Shaping a minibinder for a DUF3892 protein

The target is a DUF3892 domain-containing protein from Methanobacterium. Its binding site spans several strands and their neighbouring loops, mixing aromatic and charged side chains.

Target sequence: MEIDRINYWISEVCIKDGHIHSVRLYRDSELAYGLDQTWTVQQVIDTINKGYNINTIVNVKGRWVSGARVKIMTIGGTSYITTERDESAPDNLENLPKF

Starting binder, 78 residues: QKPDITVQAFGSDNGVAMIMVRVGDQTMLVFAKPDPDSDDDDRFVLTDVDGNERTFTRATESEAQVFAREIAEAIAAQ

The two are predicted to dock like this:
Amino acid sequence: MEIDRINYWISEVCIKDGHIHSVRLYRDSELAYGLDQTWTVQQVIDTINKGYNINTIVNVKGRWVSGARVKIMTIGGTSYITTERDESAPDNLENLPKF
Amino acid sequence: QKPDITVQAFGSDNGVAMIMVRVGDQTMLVFAKPDPDSDDDDRFVLTDVDGNERTFTRATESEAQVFAREIAEAIAAQ
Repeated sequence: MEIDRINYWISEVCIKDGHIHSVRLYRDSELAYGLDQTWTVQQVIDTINKGYNINTIVNVKGRWVSGARVKIMTIGGTSYITTERDESAPDNLENLPKF
Repeated sequence: QKPDITVQAFGSDNGVAMIMVRVGDQTMLVFAKPDPDSDDDDRFVLTDVDGNERTFTRATESEAQVFAREIAEAIAAQ
């Protein structure tokens, strides 16, 4: 029996030249805490390809809640990370706080 | 600059409630677990760096924030 667990949480993005360059994220493991890490887009892609689940995490009125599932999109042979369908949603990658 | 501490209690697909603690340029996410022996959904358990568990409720959220801050300070000192 498999459990669809979220393994990592992305809270912020760094945008350079109109593109997501890197992300700030936290590993959700058996430890009671996760330290922030800064990953490149390729590190995120590699982790998703290994079968890990990654969601955004957003602050809504002072509470942290689960956001959108992060997935890989390939356009013209180039892979990108993206979240779901609604471009204006505050839990989409491009709409997260910037660092 | 003082760390920002936000206590979260929410139902999610994985049942995790979270406290974010910011200390300067570093940030830590502290995962609060629901109390498995309670049918009161505002009880949660925090675990420190030594494995000590402490249970909190809505009425003791300020104490939970202090506990989470102490966890963050202990990690940052390493």

Every structure and outcome here is computed, not measured. The binder's third strand initially pairs with the target's backbone at Ala32, Gly34 and Asp36, while its first two strands touch target Trp9 and Trp64. Each candidate edits the running best, and edits are dropped unless noted.

1. Binder Gln8 rests on target Arg63 and Trp64, and Leu29 on target Trp9, Tyr26 and Ile57. Do Gln8→His and Leu29→Asn undermine what the starting design does well? Result: Yes, predicted binding weakens. No reliable binding arrangement emerges. Polar asparagine probably suits that hydrophobic patch poorly, though histidine may contribute.

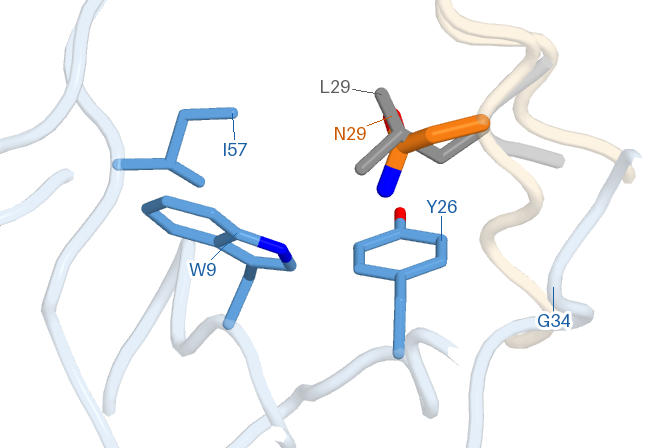
Leu29→Asn overlaid on the earlier pose near target Trp9, Tyr26 and Ile57, with the old side chain gray, the new orange and target residues blue. Each close-up shows one of several predicted models, with close polar atoms joined by dashes; only those that persist from model to model count as bonds in the text.

2. Binder Gln26 grazes target Asp36, while Thr27 bonds to that residue's backbone and touches target Tyr26. What verdict would you give Gln26→Arg with Thr27→Ser? Result: Favourable; predicted binding goes up. Arginine forms a salt bridge and a backbone hydrogen bond with target Asp36, and serine hydrogen-bonds to target Tyr26. Either polar match could help, and both edits carry forward.

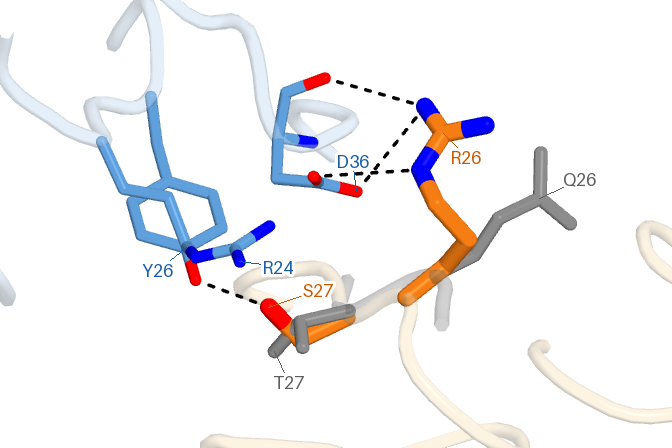
Gln26→Arg and Thr27→Ser beside target Tyr26 and Asp36.

3. Binder Ala9 skims target Arg63 and Trp64; Ala32 and Lys33 make no lasting contact. What are Ala9→Gly, Ala32→Gly and Lys33→Arg likely to do to binding? Result: Enhance it, the prediction says. Arginine pairs with target Asp28 and bonds to the backbone of target Ser29 and Leu31, despite positive target Arg5 nearby. Its branched tip plausibly grips this loop, though the glycines may matter too. All three carry forward.

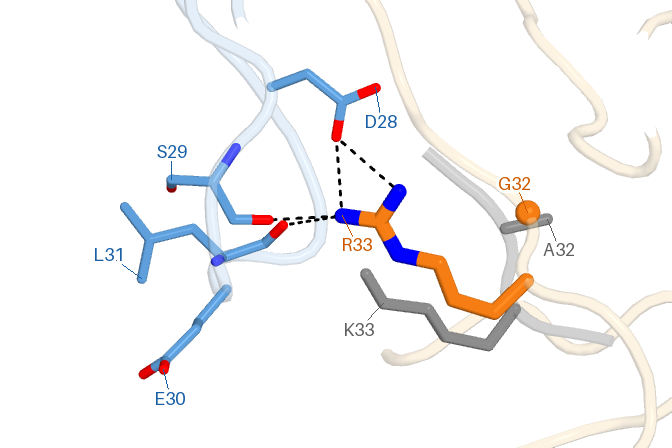
Lys33→Arg and Ala32→Gly near target Asp28, Ser29 and Leu31.

4. Binder Met18 lies against target Trp9, Ile57 and Val65, and Arg33 holds the target's Asp28 loop. How do Met18→Arg and Arg33→Lys affect the thermodynamic favourability of binding? Result: It is predicted to go down. Lysine lets go of the loop, suggesting charge alone is insufficient there. Arg18 loses target Val65 and brings a charge to a hydrophobic surface, another possible cost.

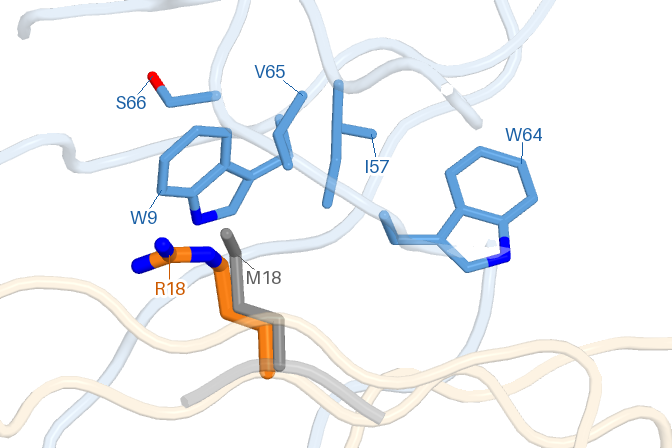
Met18→Arg among target Trp9, Ile57 and Val65.

5. Binder Ser27 hydrogen-bonds to target Tyr26 and Asp36, and Arg58 sits near the similarly charged target Arg63. If the binder carried Ser27→Glu and Arg58→Glu, would binding get stronger? Result: No, it is expected to weaken. Glu27 keeps the bonds but approaches negative target Glu12, while Glu58 hardly reaches target Arg63. One repulsion seems to replace another.

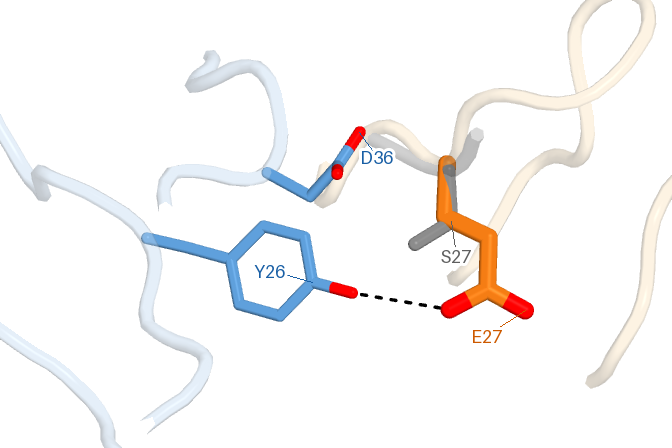
Ser27→Glu beside target Tyr26 and Asp36.

6. Binder Met18 covers target Trp9, Ile57 and Val65; Val30 brushes target Ala32 and Tyr33. Do Met18→Phe and Val30→Ala undermine the running best? Result: No, predicted binding keeps pace. Phenylalanine trades target Val65 for Trp64, and other binder residues gain contact with target Tyr33 and Leu35. Gains and losses may cancel, and the running best stands.

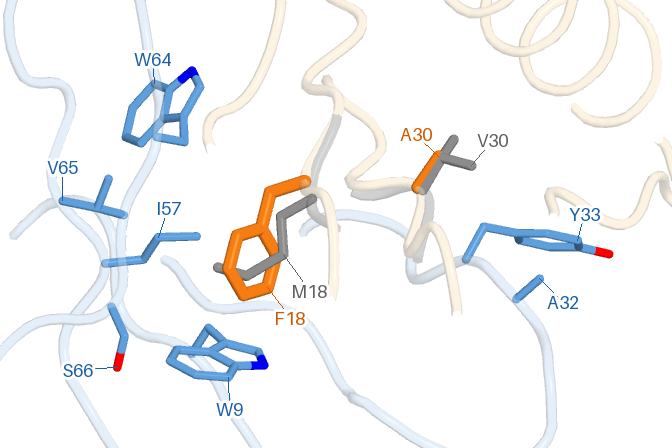
Met18→Phe and Val30→Ala near target Trp9, Tyr33, Ile57 and Trp64.

7. Binder Gln8 now only skirts target Asn59 and Trp64, and Asp13 grazes target Ser66. What is your verdict on Gln8→Leu with Asp13→Tyr? Result: Favourable; modelled binding rises. Leucine settles on target Trp64, with a backbone hydrogen bond, and tyrosine covers target Ile6, Trp9 and Ser66. Burying this largely nonpolar surface probably outweighs lost contacts with target Val65 and between binder Leu29 and target Ile57. Both edits carry forward.

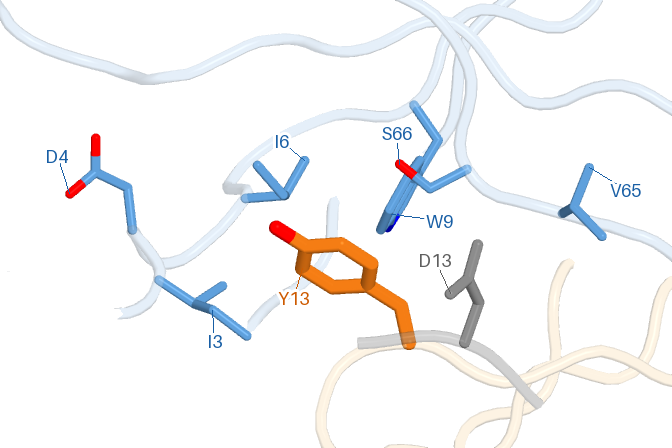
Asp13→Tyr against target Ile6, Trp9 and Ser66.

8. Binder Phe31 spans target Arg27, Asp28, Ala32 and Tyr33, while Thr47 just reaches target Ala32. What are Phe31→Ile and Thr47→Ile likely to do? Result: Sharply diminish predicted binding. Ile31 loses target Arg27 and Tyr33, Ile47 adds little, and binder Arg33 releases target Leu31. A shorter, branched side chain probably cannot fill the ring's place.

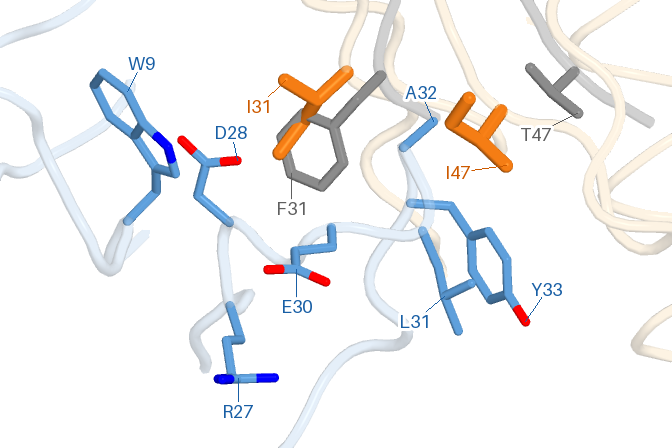
Phe31→Ile and Thr47→Ile near target Arg27, Asp28, Ala32 and Tyr33.

9. Binder Phe10 pairs backbones with target Trp64, and Met18 touches target Trp9 and Ile57. How do Phe10→Tyr and Met18→Phe affect the favourability of binding? Result: It falls steeply in the prediction. The backbone bond survives and Phe18 adds target Trp64, so the contacts leave the drop unexplained.

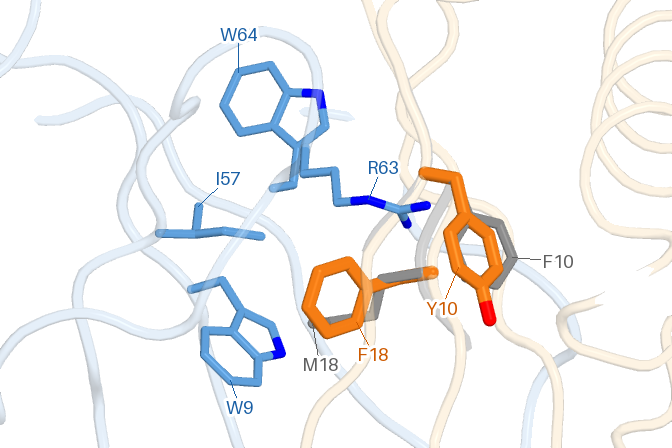
Phe10→Tyr and Met18→Phe near target Trp9, Ile57 and Trp64.

10. Binder Asn14 touches target Ile3, and Phe31 lies along target Arg27, Asp28, Ala32 and Tyr33. Would Asn14→Asp and Phe31→Tyr strengthen binding? Result: No, it is predicted to weaken. Aspartate leaves target Ile3. Tyrosine bonds to target Arg27's backbone, but binder Arg33 loses its hold on the target loop, perhaps displaced by the added hydroxyl.

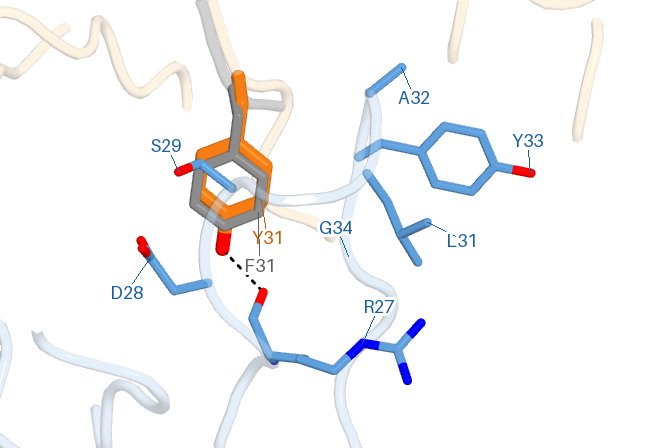
Phe31→Tyr among target Arg27, Asp28, Ser29 and Tyr33.

11. Binder Tyr13 covers target Ile6, Trp9 and Ser66, while Arg26 and Glu61 form salt bridges with target Asp36 and Arg63, respectively. Do Tyr13→Arg, Arg26→Ala and Glu61→Phe undermine the running best? Result: Yes, severely, by prediction. No dependable complex emerges. Aromatic packing and charge pairing are removed together, so blame cannot be divided.

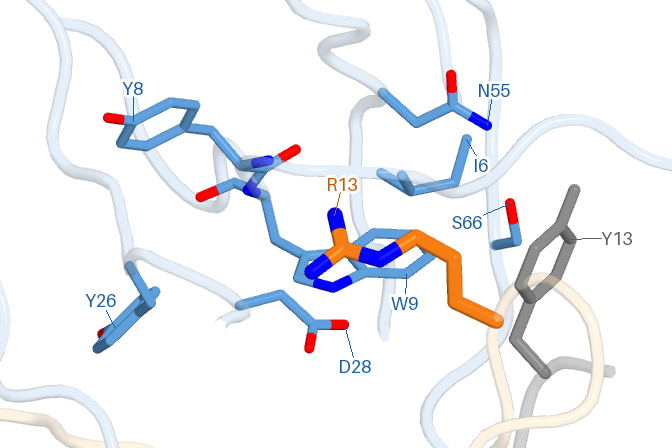
Tyr13→Arg overlaid on the earlier pose near target Ile6, Trp9 and Ser66.

12. Binder Met18 rests on target Trp9 and Ile57, with Val30 at the edge of target Ala32 and Tyr33. What verdict fits Met18→Phe with Val30→Ser? Result: Very unfavourable; computed binding plunges. Phenylalanine swaps target Trp9 for Trp64, and hydrogen bonds to target Tyr26 and Leu31 disappear. Serine, less suited to strands than valine, may loosen the binder's sheet.

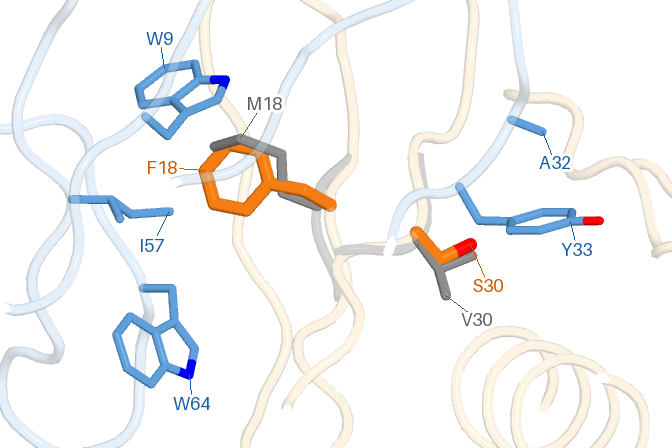
Met18→Phe and Val30→Ser near target Trp9, Tyr33, Ile57 and Trp64.

13. Binder Met18 meets target Trp9 and Ile57, and Phe31 meets target Arg27, Asp28, Ala32 and Tyr33. What are Met18→Phe and Phe31→Ile likely to do? Result: Greatly reduce predicted binding. Ile31 packs against target Asp28 alone. Phe18 reaches target Trp64, while binder Leu8 loses it and Tyr13 leaves target Ile6. Both ends of the interface appear disturbed.

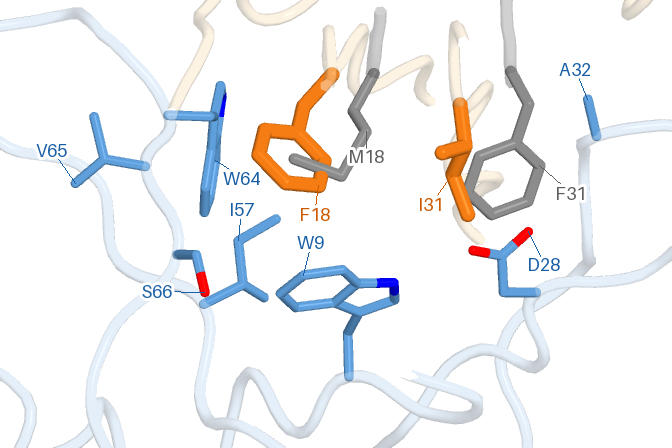
Phe31→Ile and Met18→Phe near target Trp9, Asp28, Ile57 and Trp64.

14. Binder Ser12 lightly touches target Trp64, and Met18 contacts target Trp9 and Ile57. How do Ser12→Ala and Met18→Phe affect the favourability of binding? Result: The computed favourability goes down. Both positions keep their partners, so no cause is evident. Phe18 has accompanied several losses, but also a tie before Leu8 and Tyr13 arrived, and never appears alone.

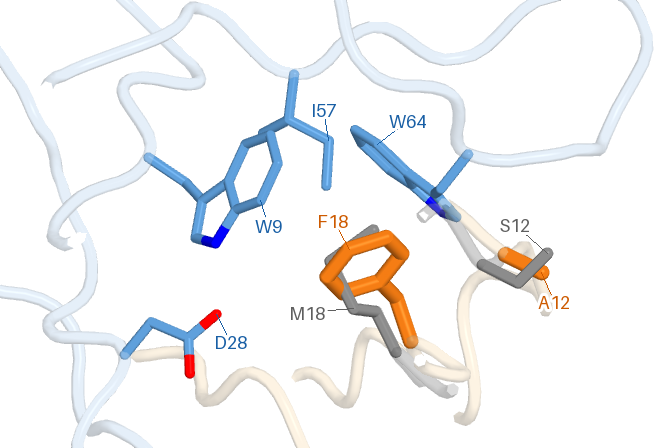
Met18→Phe and Ser12→Ala near target Trp9, Ile57 and Trp64.

15. Binder Tyr13 lies over target Ile6, Trp9 and Ser66, and Asn14 against target Ile3. With Tyr13→Ser and Asn14→Asp, would binding get stronger? Result: No, modelled binding weakens instead. Serine only brushes target Trp9 and Ser66, aspartate again leaves target Ile3, and binder Leu8 stops packing against target Trp64. Uncovered hydrophobic surface is the likely cost.

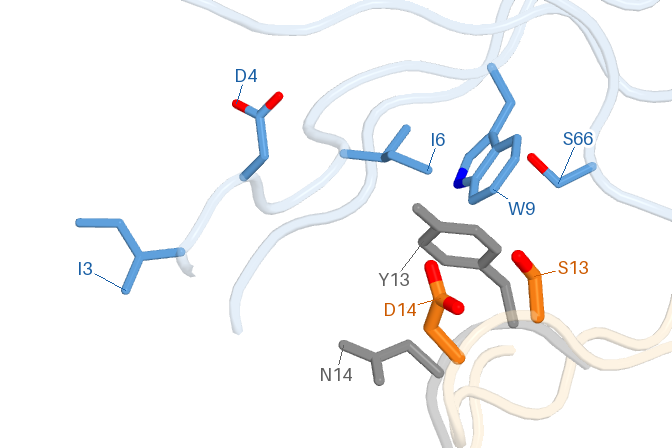
Tyr13→Ser and Asn14→Asp near target Ile3, Ile6, Trp9 and Ser66.

16. Binder Gly11 grazes target Trp64, and Tyr13 covers target Ile6, Trp9 and Ser66. Do Gly11→Trp and Tyr13→Ser undermine the running best? Result: Yes, predicted binding drops heavily. Tryptophan contacts target Trp64 and Val65, but serine loses touch and binder Phe10's backbone bond to target Trp64 breaks. The bulky ring may pry the strands apart.

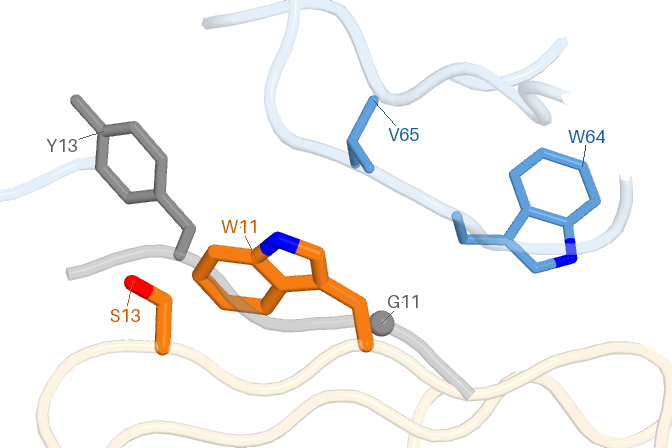
Gly11→Trp and Tyr13→Ser near target Trp64 and Val65, with the old binder overlaid on the new pose.

17. Binder Phe10 pairs backbones with target Trp64, Met20 touches target Tyr26 and Trp64, and Glu61 bridges to target Arg63. What is your verdict on Phe10→Tyr, Met20→Gly and Glu61→Gln? Result: Strongly unfavourable for predicted binding. Tyr10 keeps its bond, but glycine probably leaves a gap against the target's rings, and neutral glutamine forfeits the salt bridge. Any of the three could contribute.

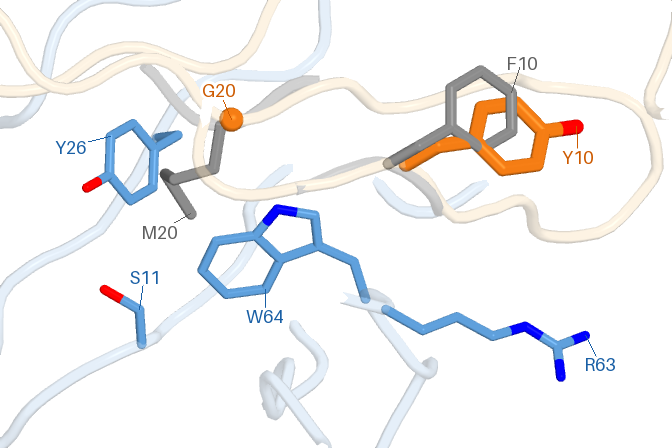
Phe10→Tyr and Met20→Gly near target Tyr26, Arg63 and Trp64.

The best design overall is candidate 7, which carries Gln8→Leu, Ala9→Gly, Asp13→Tyr, Gln26→Arg, Thr27→Ser, Ala32→Gly and Lys33→Arg. It is predicted to bind far better than the start, with a confidently modelled interface.

Final sequence: QKPDITVLGFGSYNGVAMIMVRVGDRSMLVFGRPDPDSDDDDRFVLTDVDGNERTFTRATESEAQVFAREIAEAIAAQ

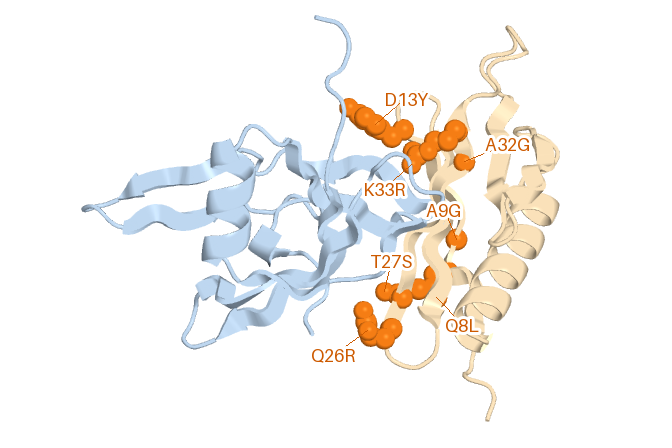
The final complex, with the target pale blue, the binder pale orange and side chains that differ from the start as orange spheres.

So what does this target want? Although edits always came in groups, the predictions favour backbone pairing through binder positions 10, 27, 29 and 31, surrounded by nonpolar packing. That means Leu8 on target Trp64, aromatic Tyr13 over target Ile6 and Trp9, flexible Met18 and Met20 alongside, Leu29 on target Trp9 and Tyr26, and Phe31 and Met28 against target Tyr33. Around this core they favour matched polar groups: binder Arg26 with target Asp36, Arg33 with target Asp28, Glu61 with target Arg63, and small Ser27 with target Tyr26.

They disfavour designs that shrink binder positions 13, 20 or 31, put polar or charged groups at 18 or 29, place acids at 14 or 27, or add bulk at 11. Even the conservative Phe10→Tyr, Phe31→Tyr and Arg33→Lys appear only in candidates predicted to bind less well.